The target was a cyclase/dehydrase from Actinomycetota.

Target sequence: MELHHAEHVAADPGRLYAALADVDNLPRYVPQVRAAHATGDGHVQVEARYGGHTQTGQAWFRADESARAIEWGTDGGPYHGRLAVEPDGDGSRLTLSLTATHGDPDRDVAATLDAIRRLVEAEV

Starting nanobody, numbered sequentially along its chain: QLQLVESGGGLVQAGGSMRLSCAASGTSSYVGIGWHRQAPGKQRELVAKILGGYPEYDDSVKGRFTISRDNTKNTVYLQMNSLKVEDTAVYYCAAVAFDGDWERYWGQGTQVTVSS

Backbone model:
């Protein structure tokens, strides 16, 4: 199942991309992810919760600064996603594409987009 | 729930340095964290923050204060150099996190007193 969403975010495209490309921020905007750290060679080690269960594993993760795009997925599996950032007026147009989602994919995407907005727009 | 505990405050002479720490704990991840200060008789004001990995500073502390984060310890630091008497205040750690709603969480504060 493929999902595509686009939203406006009130942040500079370069700043938004950099926040999303930082692996240390994954737990801050991906609700199921509790911890993440880069392992080198284009992979991240992830600890996530699904259905009350904690799972760990590796995902491939690519950040392309020139395209301002981030892609990720499981090795050899059908799950993958893409975030891309483009200028949009004084802010950014954020697009999210996901495949092979579980549970309530519309709710999960909405929660992720809301967290991304807060990651760059929150009043500390 | 997110909990924030400040430490590192105290008395320092003008021109001196001091580092404050804010340890974050609990079940929620924050999206932004930073430091406010409140001098006697004044309103609480934002001093420095990290939001989405980007540090930002109030103009009054730029070049003198540095905010940094150690994610392995879930701790945020405020390094304060070239301290002035007007930096005297209670310094509060603040963070924004989700707990059924998006909320700003505060620590208890730590006193910084700069003497001339």
């Amino acid at each position: 199942m493929e999902l595509h969403h686009a939203e406006h975010v009130a942040a500079d495209p370069g700043r938004l991309y950099a926040a999303l490309a930082d692996v240390d921020n994954l737990p801050r905007y991906v609700p199921q992810v509790r911890a993440a750290h880069a392992t080198g060679d284009g992979h991240v080690q992830v600890e996530a919760r699904y259905g009350g269960h904690t799972q760990t594993g590796q995902a491939w993760f690519r950040a392309d600064e020139s395209a301002r795009a981030i892609e990720w997925g499981t090795d050899g599996g059908p799950y993958h996603g893409r975030l891309a950032v483009e200028p949009d007026g004084d802010g950014s147009r954020l697009t999210l594409s996901l495949t092979a989602t579980h549970g309530d994919p519309d709710r999960d995407v909405a929660a992720t987009l809301d967290a991304i907005r807060r990651l760059v727009e929150a009043e500390v | 729930q997110l909990q924030l505990v400040e430490s590192g405050g105290g008395l320092v002479q003008a021109g001196g340095s001091m580092r404050l720490s804010c340890a974050a704990s609990g079940t929620s991840s924050y999206v932004g964290i930073g430091w406010h200060r409140q001098a006697p008789g004044k309103q609480r004001e934002l001093v420095a923050k990290i939001l989405g990995g980007y540090p930002e500073y109030d103009d009054s502390v730029k070049g003198r204060f540095t905010i940094s984060r150690d994610n392995t310890k879930n701790t945020v630091y405020l390094q304060m150099n070239s301290l002035k008497v007007e930096d005297t205040a209670v310094y509060y750690c603040a963070a924004v996190a989700f707990d059924g709603d998006w909320e700003r969480y505060w620590g208890q504060g730590t006193q910084v007193t700069v003497s001339s």

All structures and binding effects described here were predicted by computation, and none was measured.

## Design 1: Trp102→Tyr

Binder Trp102, in CDR3, hydrogen-bonded to target Asp114 and lay against Ala115 and Arg118. The edit to tyrosine was predicted to be damaging, so the starting nanobody remained the parent sequence.

Tyr102 kept only the Arg118 contact. Binder Asp101 gained a salt bridge to that arginine, but binder Val31 lost touch with it, and binder Leu51 and Gly52 lost their links to target Leu119. The smaller ring probably supported this pose less well.

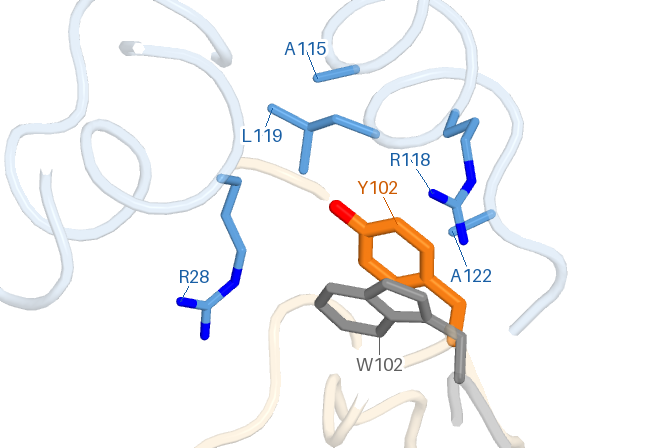
Trp102→Tyr near target Arg28, Ala115, Arg118, Leu119 and Ala122 (blue), with the old side chain gray, the new one orange and the old binder overlaid on the new pose. Dashes in these pictures mark polar contacts in a single prediction; the discussion ignores those that don't recur across predictions.

## Design 2: Gly32→Val

In CDR1, Gly32 only grazed target Val124. With valine there, the nanobody was predicted to bind better, and it became the parent sequence.

Val32 rested against target Ala122 and Val124, probably filling space that glycine had left empty. The pose also shifted. Target Arg28 now bonded to the backbone of binder Ser29 instead of Tyr30, and binder Val31 traded target Arg118 for Arg28. Binder Leu51 left target Leu119, while binder Lys49 approached the like-charged target Arg15.

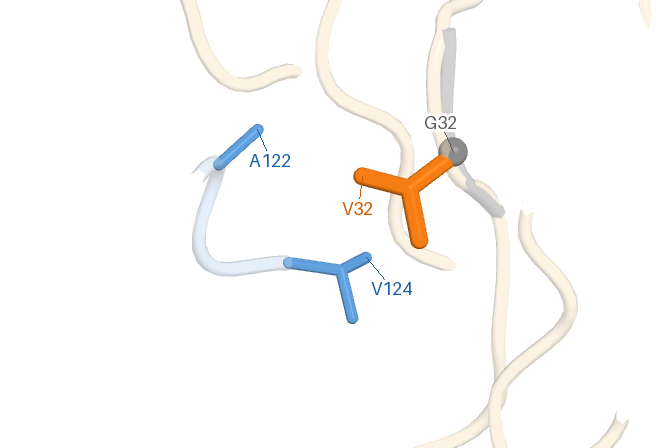
Gly32→Val beside target Ala122 and Val124, with the old binder overlaid on the new pose.

## Design 3: Val31→Gln

Val31 of CDR1 contacted target Arg28 and Leu119. Glutamine was predicted to be severely damaging and was dropped. The complex could not be modelled reliably, but a longer, polar side chain may have been a poor partner for the leucine.

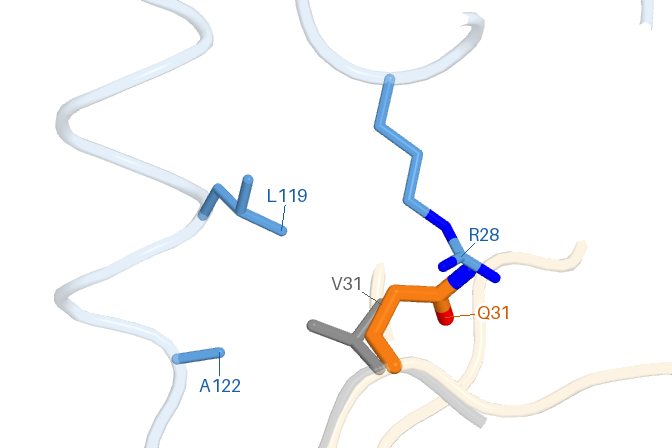
Val31→Gln superimposed on the parent pose, with target Arg28, Leu119 and Ala122.

## Design 4: Tyr54→Gln

Tyr54, in CDR2, hydrogen-bonded to target Asp12 and lay along the helix at Gly14, Arg15 and Ala18. The glutamine design was predicted to bind far worse and was discarded. Its placement was uncertain. Although glutamine can form hydrogen bonds, it probably lacked the reach and flat surface to reproduce tyrosine's contacts.

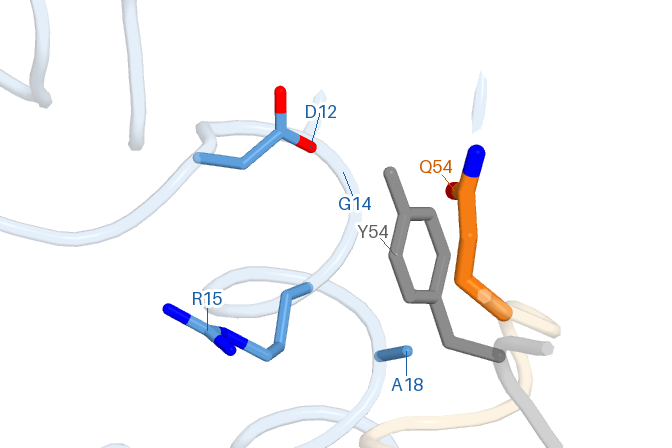
Tyr54→Gln superimposed on the parent pose, with target Asp12, Gly14, Arg15 and Ala18.

## Design 5: Tyr30→Asp

The CDR1 residue Tyr30 made only marginal contact with target Arg28. Aspartate was predicted to be highly damaging, and the parent sequence stood. No dependable pose emerged, and losing so slight a contact did not explain the result. The ring may have helped shape its own loop.

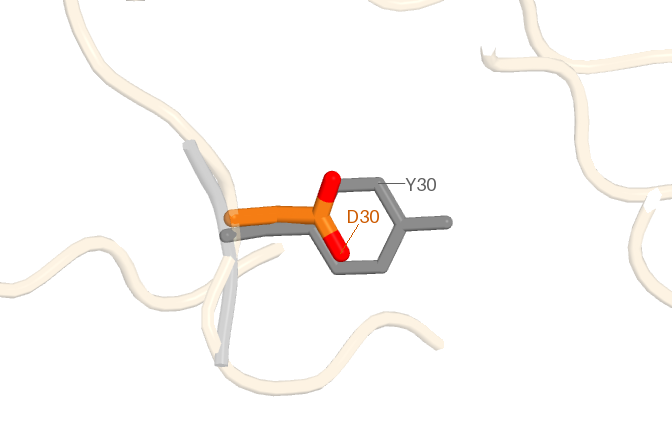
Tyr30→Asp superimposed on the parent pose, with no target residue near enough to draw.

## Design 6: Ser29→Asn

Ser29, in CDR1, hydrogen-bonded to target Arg28 through both backbone and side chain. The asparagine design was predicted to bind worse and was not kept.

Asn29 retained only the backbone bond. Binder Leu51 gained contact with target Arg15, and framework Arg69 formed a salt bridge with target Asp22, but these apparently did not make up for the lost side-chain bond.

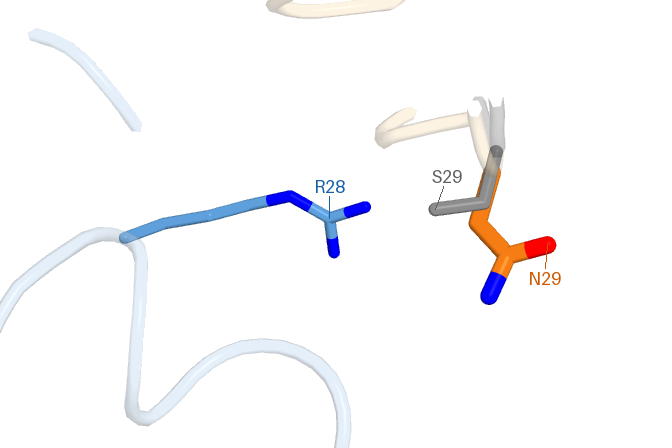
Ser29→Asn next to target Arg28.

## Design 7: Gly34→Tyr

Gly34 of CDR1 sat just within reach of target Val124. A tyrosine here was predicted to be very damaging, so glycine stayed. The nanobody could not be placed with confidence, possibly because the large ring crowded the space that Val124 occupied.

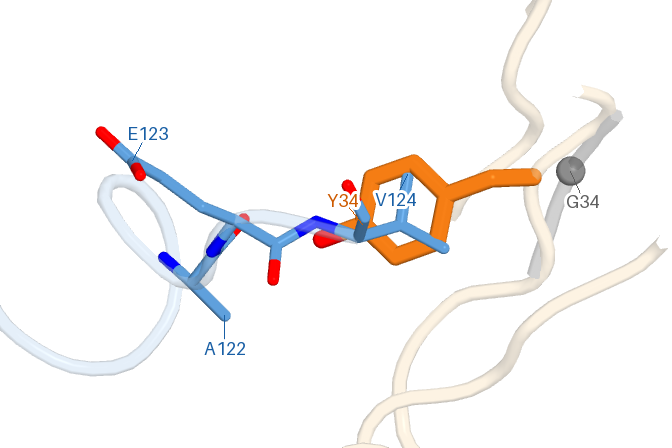
Gly34→Tyr superimposed on the parent pose, with target Ala122, Glu123 and Val124.

## Design 8: Tyr54→Phe

This CDR2 edit kept the ring that covered target Gly14, Arg15 and Ala18 and removed the hydroxyl that bonded to Asp12. The design was predicted to bind much worse and was set aside. Its contacts were unreliable, but since only the hydroxyl differed, the Asp12 bond was probably important.

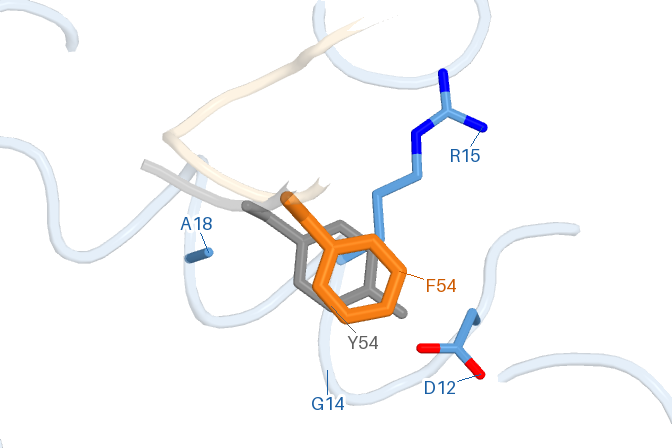
Tyr54→Phe among target Asp12, Gly14, Arg15 and Ala18.

## Design 9: Tyr54→Ser

Serine put a hydroxyl on a short side chain where binder Tyr54 had met target Asp12 and the adjoining helix. The edit was predicted to be strongly damaging and was not carried forward. No trustworthy pose was found. A hydroxyl so near the backbone presumably could not reach Asp12, and the ring's packing was gone too.

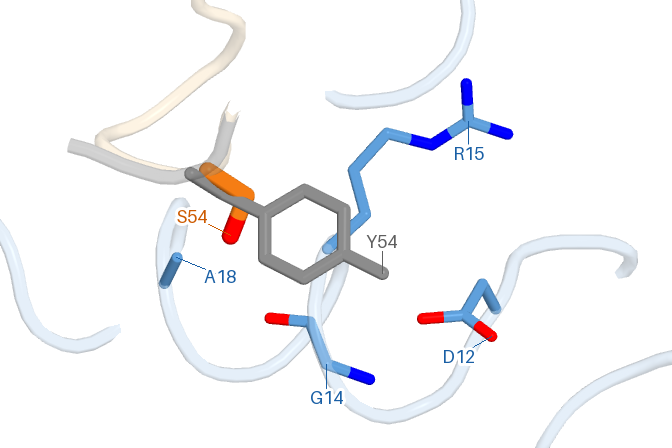
Tyr54→Ser superimposed on the parent pose, with target Asp12, Gly14, Arg15 and Ala18.

## Design 10: Tyr54→Ile

Branched, nonpolar isoleucine replaced the same CDR2 tyrosine facing target Asp12, Gly14, Arg15 and Ala18. Far worse binding was predicted, leaving the parent sequence unchanged. The pose was again uncertain. Taken together, the edits here suggested that the site needed a hydroxyl held out by a rigid ring.

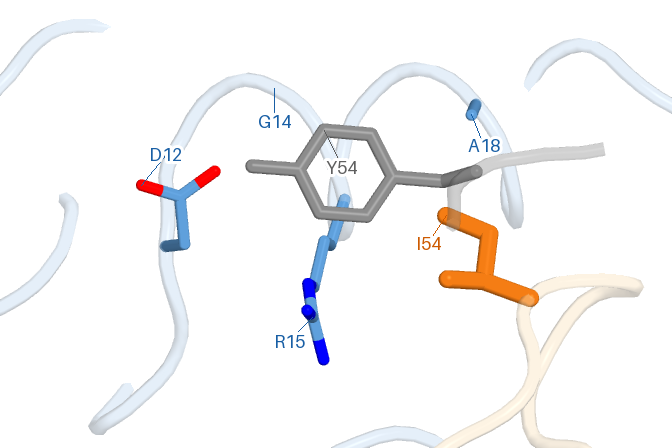
Tyr54→Ile among target Asp12, Gly14, Arg15 and Ala18.

## Design 11: Trp102→Tyr

In the parent sequence carrying Val32, Trp102 of CDR3 leaned on target Arg118 and Ala122. Tyrosine was predicted to be advantageous, and this design became the parent sequence.

Tyr102 kept both contacts and added target Leu119, although binder Ser29 lost its backbone bond to target Arg28 and binder Val32 left target Ala122. The same edit had been predicted to be damaging in design 1. After the shift that came with Val32, tryptophan no longer had a bond to target Asp114 to lose, and the smaller ring probably fitted the helix better.

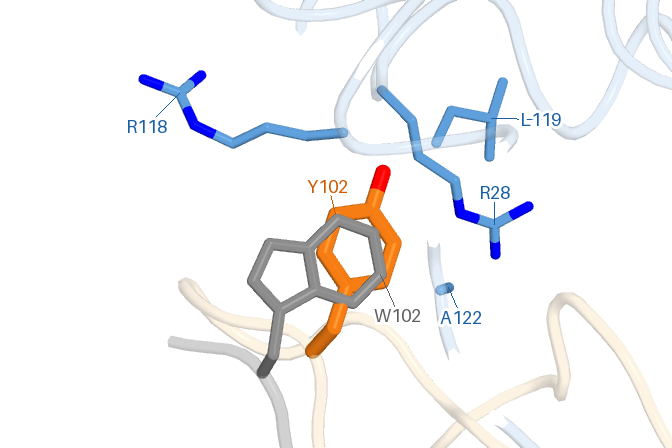
Trp102→Tyr with target Arg28, Arg118, Leu119 and Ala122.

## Design 12: Glu56→Tyr

Glu56, in CDR2, formed a salt bridge with target Arg15. With tyrosine, the nanobody was predicted to bind far worse, so glutamate was retained. No reliable complex was obtained. Removing the negative charge probably cost the salt bridge and left target Arg15 uncompensated beside binder Lys49.

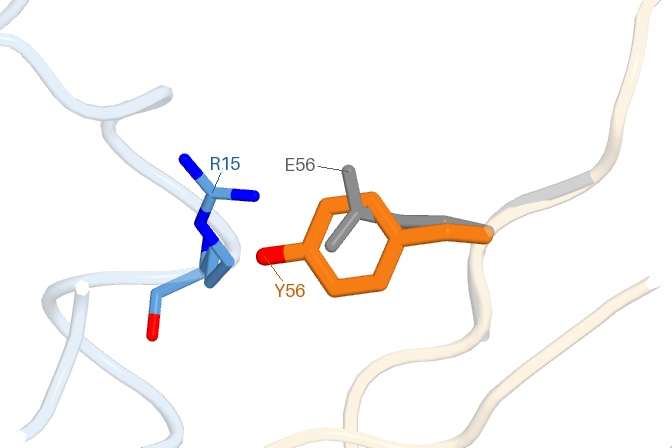
Glu56→Tyr superimposed on the parent pose, with target Arg15.

## Design 13: Tyr102→Asn

Tyr102 of CDR3 covered target Arg118, Leu119 and Ala122. The edit to asparagine was predicted to be severely damaging and was discarded.

Asn102 merely brushed Arg118. Binder Tyr30 regained its backbone bond to target Arg28, and binder Val32 returned to target Ala122, but the loss of aromatic packing seemed to outweigh both.

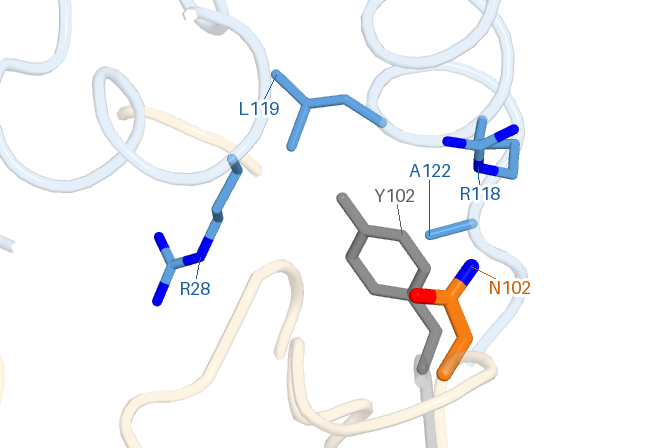
Tyr102→Asn with target Arg28, Arg118, Leu119 and Ala122.

## Design 14: Gly52→Ser

In CDR2, Gly52 had only faint contact with target Ala18 and Asp22. The serine design was predicted to bind better and took over as the parent sequence.

Ser52 nestled against both residues and hydrogen-bonded to target Asp22 and Asn25. Binder Asp101 also gained a salt bridge with target Arg118. A small hydroxyl side chain likely suited this polar patch by adding bonds with little bulk.

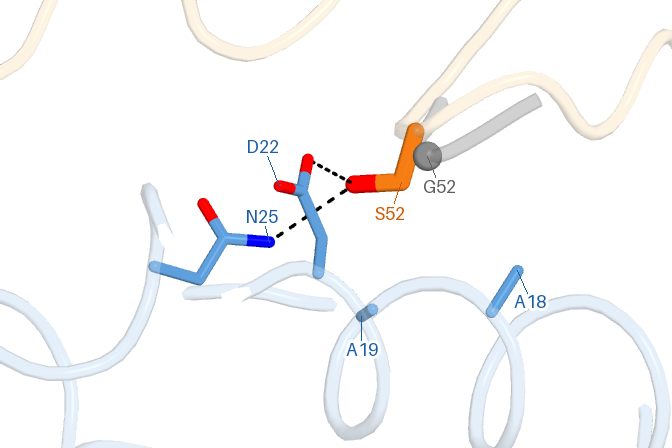
Gly52→Ser beside target Ala18, Ala19, Asp22 and Asn25.

## Design 15: Val96→Thr

Val96, in CDR3, sat against target Val124. Threonine was predicted to be tolerated, with binding about unchanged, and the parent sequence kept valine.

Thr96 exchanged that contact for a hydrogen bond to the backbone of target Glu123. Binder Arg104 gained a salt bridge with the same glutamate but lost its bond to the backbone of target Val124. With side chains so similar in shape, the gains and losses apparently cancelled.

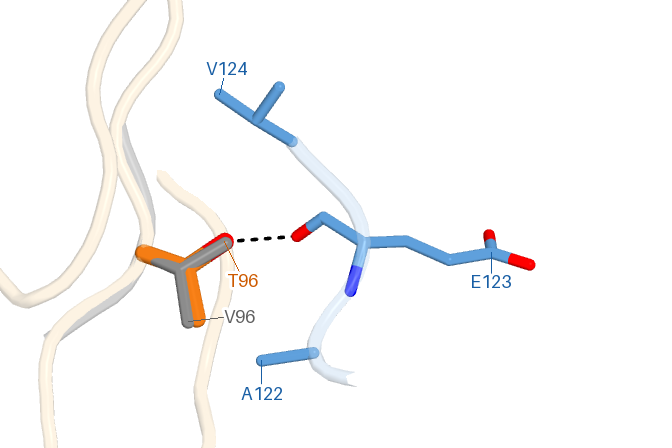
Val96→Thr near target Ala122, Glu123 and Val124.

## Design 16: Val96→Asp

Aspartate replaced the same CDR3 valine next to target Val124. This design was predicted to bind much worse and was dropped, and its pose could not be established. Unlike neutral threonine, aspartate may have buried a charge unfavorably close to target Glu123.

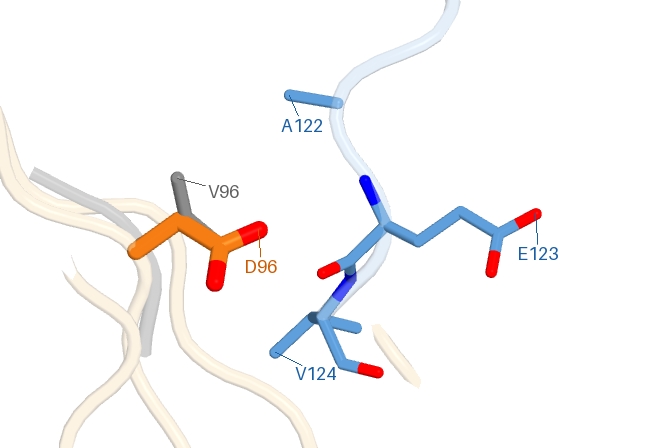
Val96→Asp superimposed on the parent pose, with target Ala122, Glu123 and Val124.

## Final sequence

Design 14 was the best overall. It carried Gly32→Val, Gly52→Ser and Trp102→Tyr and was predicted to bind far better than the starting nanobody, with a confidently modelled interface.

Sequence: QLQLVESGGGLVQAGGSMRLSCAASGTSSYVVIGWHRQAPGKQRELVAKILSGYPEYDDSVKGRFTISRDNTKNTVYLQMNSLKVEDTAVYYCAAVAFDGDYERYWGQGTQVTVSS

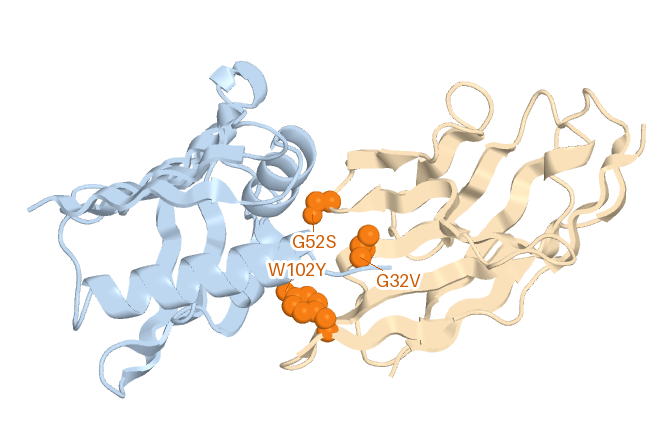
The whole final complex, with the target pale blue, the binder pale orange and the side chains that differ from the start as orange spheres.

## What the target wanted from a binder

Along target residues Asp12 to Asn25, the predictions favored specific polar partners in CDR2: tyrosine at 54 for Asp12 and the neighboring helix, glutamate at 56 for Arg15, and serine at 52 for Asp22 and Asn25.

From target Arg118 to Val124, they mainly favored nonpolar packing. Val124 was best served by valine at binder position 32 and compact, uncharged valine or threonine at 96, with binder His36 and Arg104 bonding to its backbone in the final model. Binder position 102 needed an aromatic ring, preferably tyrosine once Val32 was present. Near target Arg28, the original binder Ser29, Tyr30 and Val31 were preferred to the replacements tried.

The predictions argued against replacing binder Tyr54, even with phenylalanine, and against tyrosine at binder positions 34 or 56, aspartate at 30 or 96, and amide side chains at 29, 31 or 102.